Designing a minibinder against Paenibacillus large ribosomal subunit protein bL25

Target sequence: MSNRIGVHVRDKQKRGELKQLRRSGRIPAVVFGADKHNVSIDVPKKEFMQWMKTGGGSVVYLQLNNEEELAVLLEDMQRDPLTQDIIHIDFLQVDDKKQVRTKLPIVYAGTPIGTKQGAIVQTNSTMIEVQALPAYIPDSLTVDISGLDVGESLQASELNLPDGVSLVSSEKEILISVLAK

Starting binder: MDEYELELKEAFLASMRELVEDIKSEEERRELYRIIEQAENAGNYETFRQFRRLFFRLLDEEEFEEE

Folding the sequences together gives this model.
Amino acid sequence: MSNRIGVHVRDKQKRGELKQLRRSGRIPAVVFGADKHNVSIDVPKKEFMQWMKTGGGSVVYLQLNNEEELAVLLEDMQRDPLTQDIIHIDFLQVDDKKQVRTKLPIVYAGTPIGTKQGAIVQTNSTMIEVQALPAYIPDSLTVDISGLDVGESLQASELNLPDGVSLVSSEKEILISVLAK
Amino acid sequence: MDEYELELKEAFLASMRELVEDIKSEEERRELYRIIEQAENAGNYETFRQFRRLFFRLLDEEEFEEE
């Protein structure tokens, strides 16, 4: 439901078409994949941004002119450096038999016990890169930080990854720290 | 660059070359091929991604004249 986006295939580009496309609330994009030629598409901005609120690291299904559906991952997203508007999207078509890499949001659950004494929580990472078959990719990774005390931190290697999901980020990457005030 | 990144890089390079075939202006096509060459010679995946981003910025700004 929320992970399906209707898109339009774009055959050709002309002067002014991309600017007009963006003004009408659509973002130009390209789908890359092993079993298909490149597909140039445009994506409705509102639906794309709504999907991004779920984390943007999970598989999304692009419905091409309502005839064909492609399972893809977000590979890259370009923003205009001045306006911060999204100006181009790269999607990677996924193969259910090939492992893929994606960045998943980290959800920190609980309140560290040190914060009752005024300790400061420093979040160093909000995303972590993992590798998995598409079917095993979760929407997010939740970690309970309620047991962290002053002077403690959590490293990426300490995440409890679901079955079939492996870490790509550095094992020693500091995710979150509890610091004395 | 590991095996996953190399495979992905080659797929993107093939795609970028295919997209350039649609460019009518010889000057614009030549500029885009030069960027593809830089991307191909990138020593790591992040540098490759930077050239890929440059490629699409220029591609999206290129005029496709229709006569």

Every structure and binding outcome described here was predicted by computation, and none was measured in an experiment.

1. The first round combined E18M and R57L, and predicted affinity decreased. Binder E18, in helix 1, had hydrogen-bonded to target H37 and N38, and binder R57, in helix 3, to target Q78. Neither nonpolar replacement held a steady contact, so the lost hydrogen bonds were a likely cause. The starting binder remained the parent sequence, the design on which the next mutations were made.

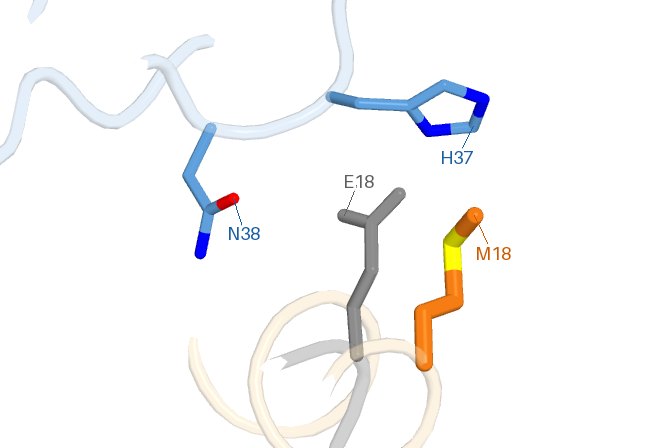
E18M near target H37 and N38, with the old side chain gray, the new one orange and target residues blue. Dashes in these pictures mark polar contacts in a single prediction; a bond that most other predictions lack is treated as absent in the text.

2. D2E with R53T ranked far worse and was discarded. Binder D2, in the N-terminal loop, had formed a salt bridge with target R101, while R53 in helix 3 paired with target D76 and lay against Q78. The variant could not be placed reliably on the target. Glutamate keeps its predecessor's charge and threonine does not, making R53T the likelier culprit, though neither was tried alone.

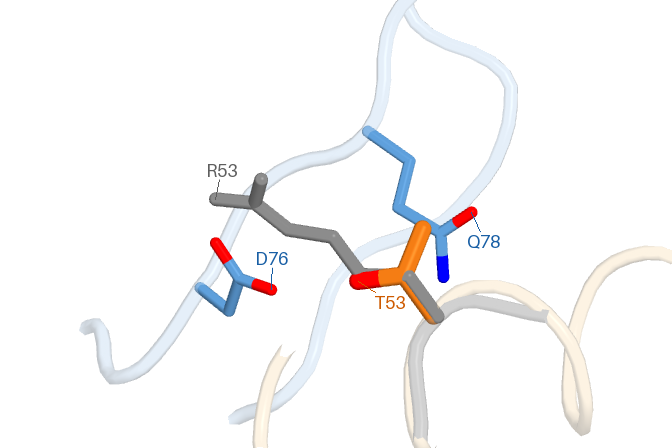
R53T overlaid on the parent's pose, with target D76 and Q78.

3. With D2F and E7I, the binder was predicted to bind far more weakly, and the parent sequence stood. The mutations removed acidic groups near two target bases: R101, the partner of binder D2, and K98, which binder E7 in helix 1 only grazed. Poorer charge matching may have mattered, but no dependable pose emerged to show it.

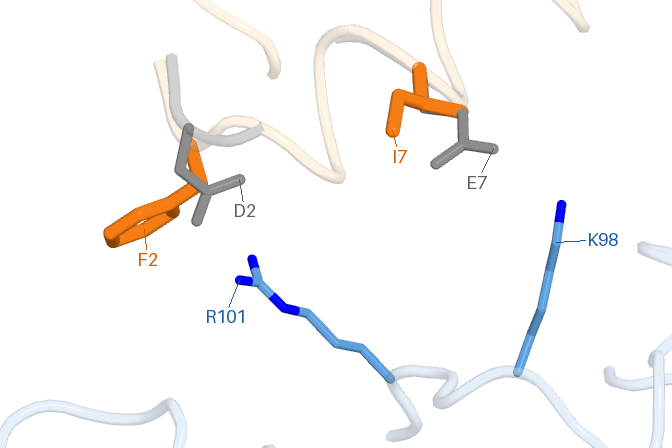
D2F and E7I overlaid on the parent's pose, with target K98 and R101.

4. Y4Q and R53H sharply decreased predicted affinity and were dropped. Binder Y4, in helix 1, had rested on target V100 and R101 and hydrogen-bonded to the R101 backbone. Glutamine lacks that broad ring, and histidine, shorter than arginine and mostly neutral, is a poorer partner for target D76. Either loss could explain why the binding mode became uncertain.

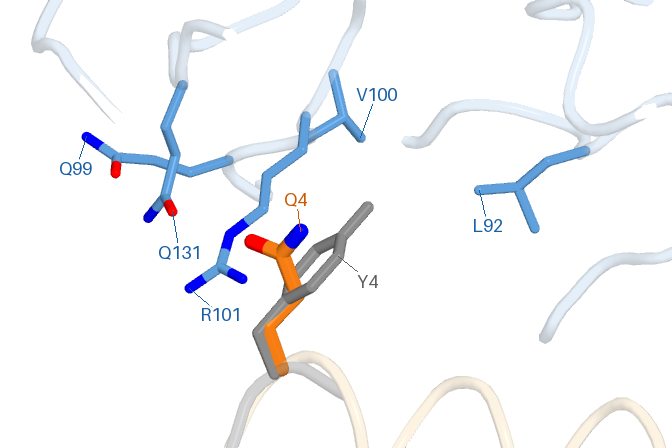
Y4Q overlaid on the parent's pose, with target L92, Q99, V100 and R101.

5. The pair D2W and Y4F ranked far worse and was not kept. Tryptophan removed the charge that had paired with target R101, while phenylalanine kept the ring but lost the hydroxyl available to that residue's backbone. This suggested that polar contacts to R101 mattered, although the variant's own contacts could not be assigned with confidence.

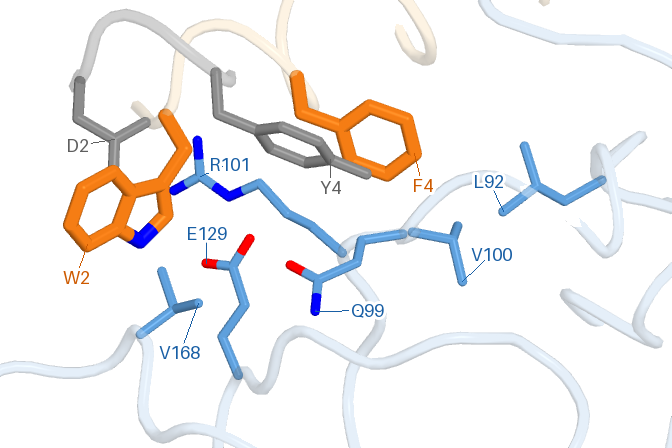
Y4F and D2W with target L92, Q99, V100 and R101.

6. F56I, alone in helix 3, increased predicted affinity. The phenylalanine had touched target V30, F32 and H88, whereas isoleucine retained only H88. The binder shifted, bringing its F12 against target D90 and its L19 against target K12, while its R52 lost a salt bridge to target E75. The smaller hydrophobic side chain may have allowed a better overall fit. F56I entered the parent sequence.

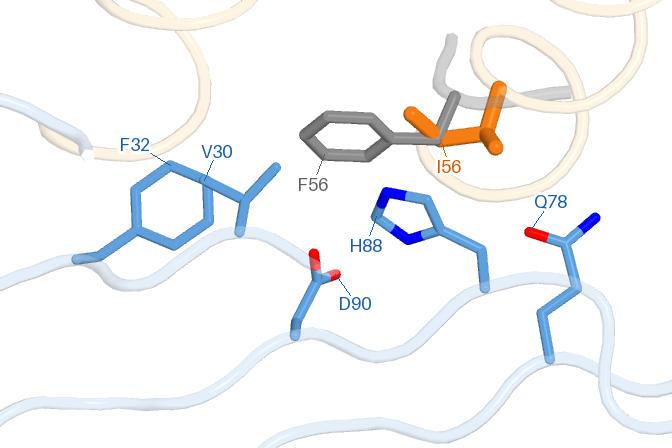
F56I with target V30, F32, Q78, H88 and D90.

7. A11Y and F12K, both in helix 1, gave a design predicted to bind more tightly. Binder A11 had scarcely reached the target, but tyrosine lay against target F32, G33 and A34. Lysine at position 12 kept the old contacts with target F32 and E75, gave up D90, and added a salt bridge to E75. Its hydrocarbon stem and charged tip plausibly suited an aromatic surface bordered by acids. The pose moved again: binder S15 and E18 gained hydrogen bonds to target N38, while binder R49 and R53 lost salt bridges to target E75 and D76, respectively. Both mutations were carried forward, their separate contributions unknown.

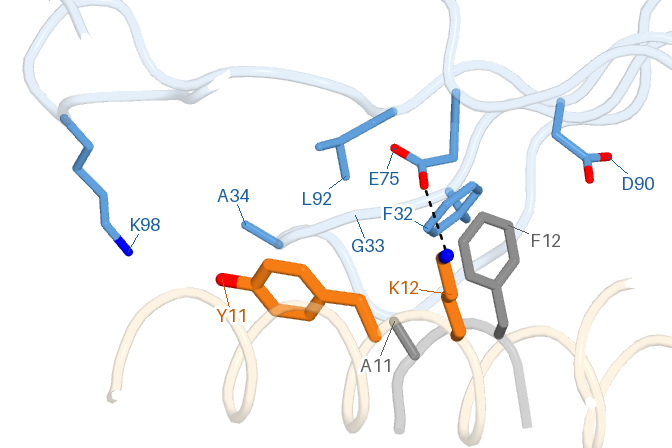
F12K and A11Y with target F32, G33, A34, E75 and D90.

8. After L8Y and L58Y, predicted affinity decreased steeply. In helix 1, binder L8 had contacted target E75 and L92; tyrosine traded L92 for F32 and hydrogen-bonded to E75. Binder K12 switched its salt bridge from target E75 to D90, perhaps displaced by the larger ring. In helix 3, position 58 lost its backbone hydrogen bond to target R15. Neither mutation was retained.

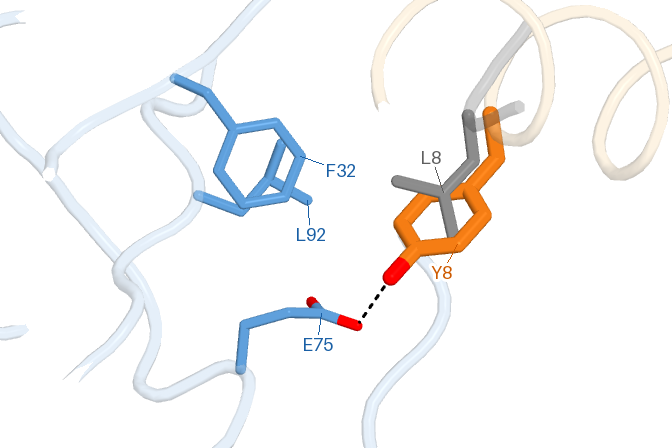
L8Y with target F32, E75 and L92.

9. R52S and L59M, both in helix 3, ranked far worse, leaving the parent sequence unchanged. Binder R52 had paired with target D90 and stretched along Q78 and H88, and binder L59 had leaned on target Q13 and L18. No reliable pose was found. Serine's lack of charge and reach was a plausible cause, but methionine could also have contributed.

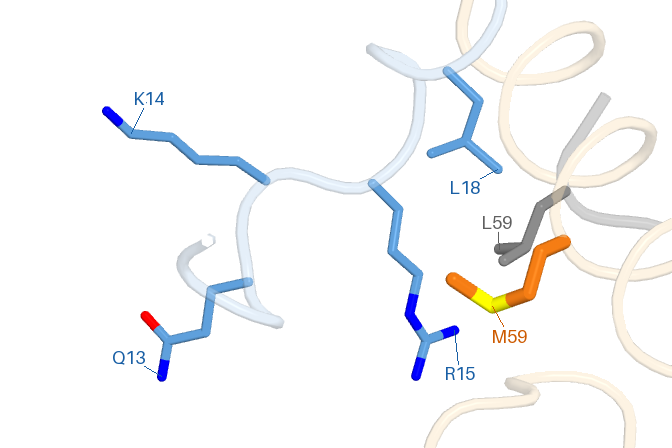
L59M with target Q13, K14, R15 and L18.

10. The variant carrying E7D and D22W was predicted to bind more weakly and was set aside. Binder E7 by now formed a salt bridge with target K98, which the shorter aspartate did not hold. Farther along helix 1, binder D22 had hydrogen-bonded to the backbone of target Q13; tryptophan instead spread over target D11, K12, R15 and S40. Binder E28 lost its salt bridge to target R15, although binder E5 gained one to target R101. The added contacts apparently did not repay the losses.

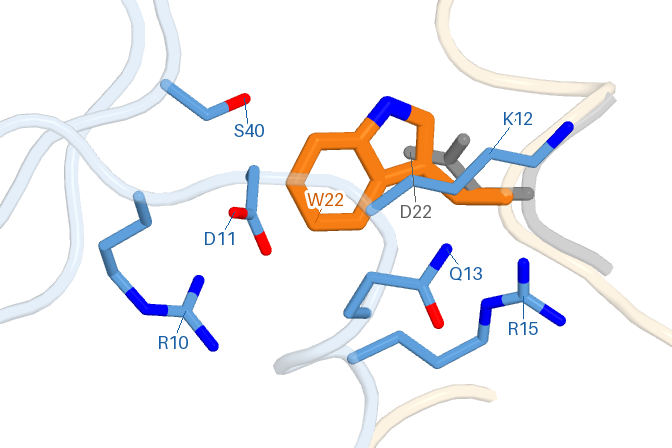
D22W with target D11, K12, Q13, R15 and S40.

11. Y4D with L59H brought a large decrease in predicted affinity, and both were discarded. Aspartate removed the ring that had covered target V100 and R101, while histidine put a polar group where leucine had met target Q13 and L18. With the variant's placement uncertain, lost hydrophobic packing was only an inference.

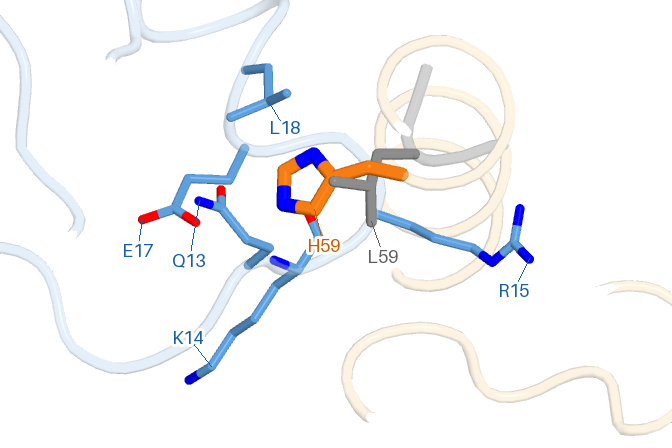
L59H overlaid on the parent's pose, with target Q13, K14, R15, E17 and L18.

12. L19F and R49M together ranked better. In helix 1, binder L19 had touched target N38, whereas phenylalanine met Q13. In helix 3, methionine stayed against target D76 but gave up arginine's salt bridge to it and a hydrogen bond to the target M77 backbone. Binder K12 gained packing and a salt bridge with target D90, and the backbone hydrogen bond to target N38 passed from binder S15 to Y11. These adjustments may have outweighed the lost polar contacts, though neither mutation could be credited alone. Both joined the parent sequence.

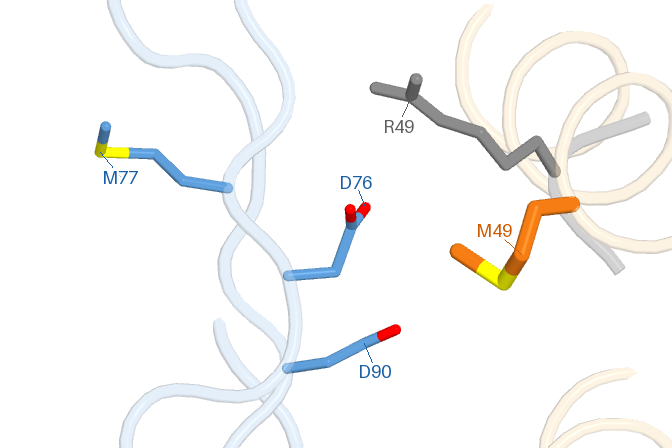
R49M with target D76, M77 and D90.

13. A14G and S15L, in helix 1, left predicted affinity about the same. Leucine settled against target V30, F32 and N38, which serine had only brushed, while glycine lost alanine's marginal contact with N38. Binder Y11 also lost its backbone hydrogen bond to N38, and other polar contacts appeared elsewhere. Gains and losses may have cancelled, and the parent sequence was kept.

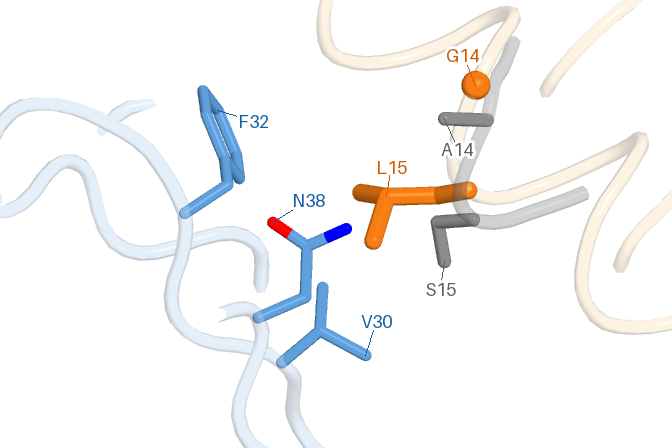
S15L and A14G with target V30, F32 and N38.

14. With R52Y and I56S, the design ranked worse and was not carried forward. Tyrosine still reached target D90, but through packing and a hydrogen bond instead of a salt bridge. Serine hydrogen-bonded to target Q78, where isoleucine had rested on both Q78 and H88. The new bonds seemed poor compensation for the lost charge and nonpolar surface.

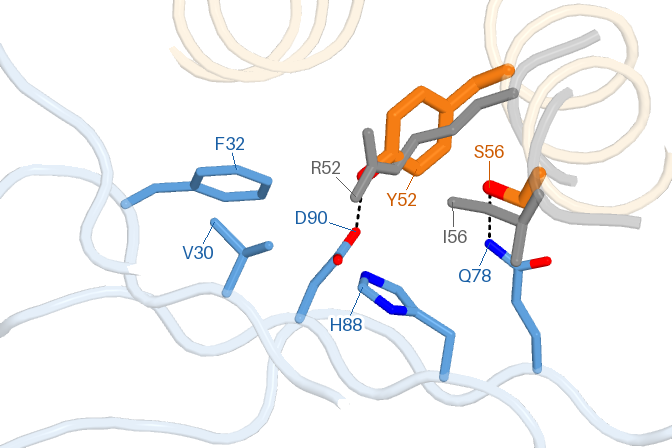
R52Y and I56S with target Q78, H88 and D90.

15. S15L with R57N ranked about level with the parent sequence and did not replace it. Asparagine hydrogen-bonded to target Q78, which arginine had only skimmed. Leucine again covered target V30, F32 and N38, and binder Y11 again lost its bond to N38, suggesting that S15L exchanged one interaction for another.

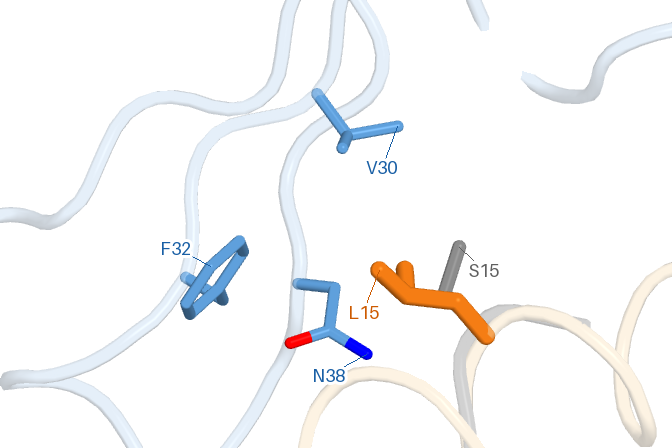
S15L with target V30, F32 and N38.

The best design came from round 12. It carried A11Y, F12K, L19F, R49M and F56I, ranked far better than the start, and had a confidently predicted interface.

Final binder: MDEYELELKEYKLASMREFVEDIKSEEERRELYRIIEQAENAGNYETFMQFRRLFIRLLDEEEFEEE

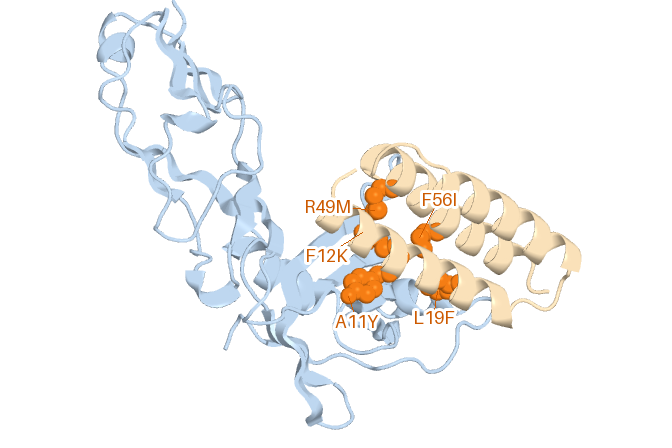
The final complex, with the target pale blue, the binder pale orange and side chains that differ from the start as orange spheres.

Near the binder's N-terminus, the predictions favored acidic D2 and E7 facing target R101 and K98, Y4 against target V100 and R101, and L8 against target L92. Around target F32, they favored aromatic Y11 together with K12, whose charge reached target E75 and D90. In helix 3, the preferred set was R52 and R53 for target D90 and D76, a compact hydrophobic I56 against target Q78 and H88, and M49, introduced together with F19 in helix 1. Acidic binder residues E28, D60 and E62 complemented target R15 and R22.

The predictions disfavored variants that replaced Y4, removed the charge at positions 2, 52 or 53, or shortened E7, as well as those with bulky aromatics at positions 8 and 58 or at 22. Extra packing at position 15 brought no clear gain. Only F56I was tried alone, so the other preferences rested on paired mutations and modelled contacts.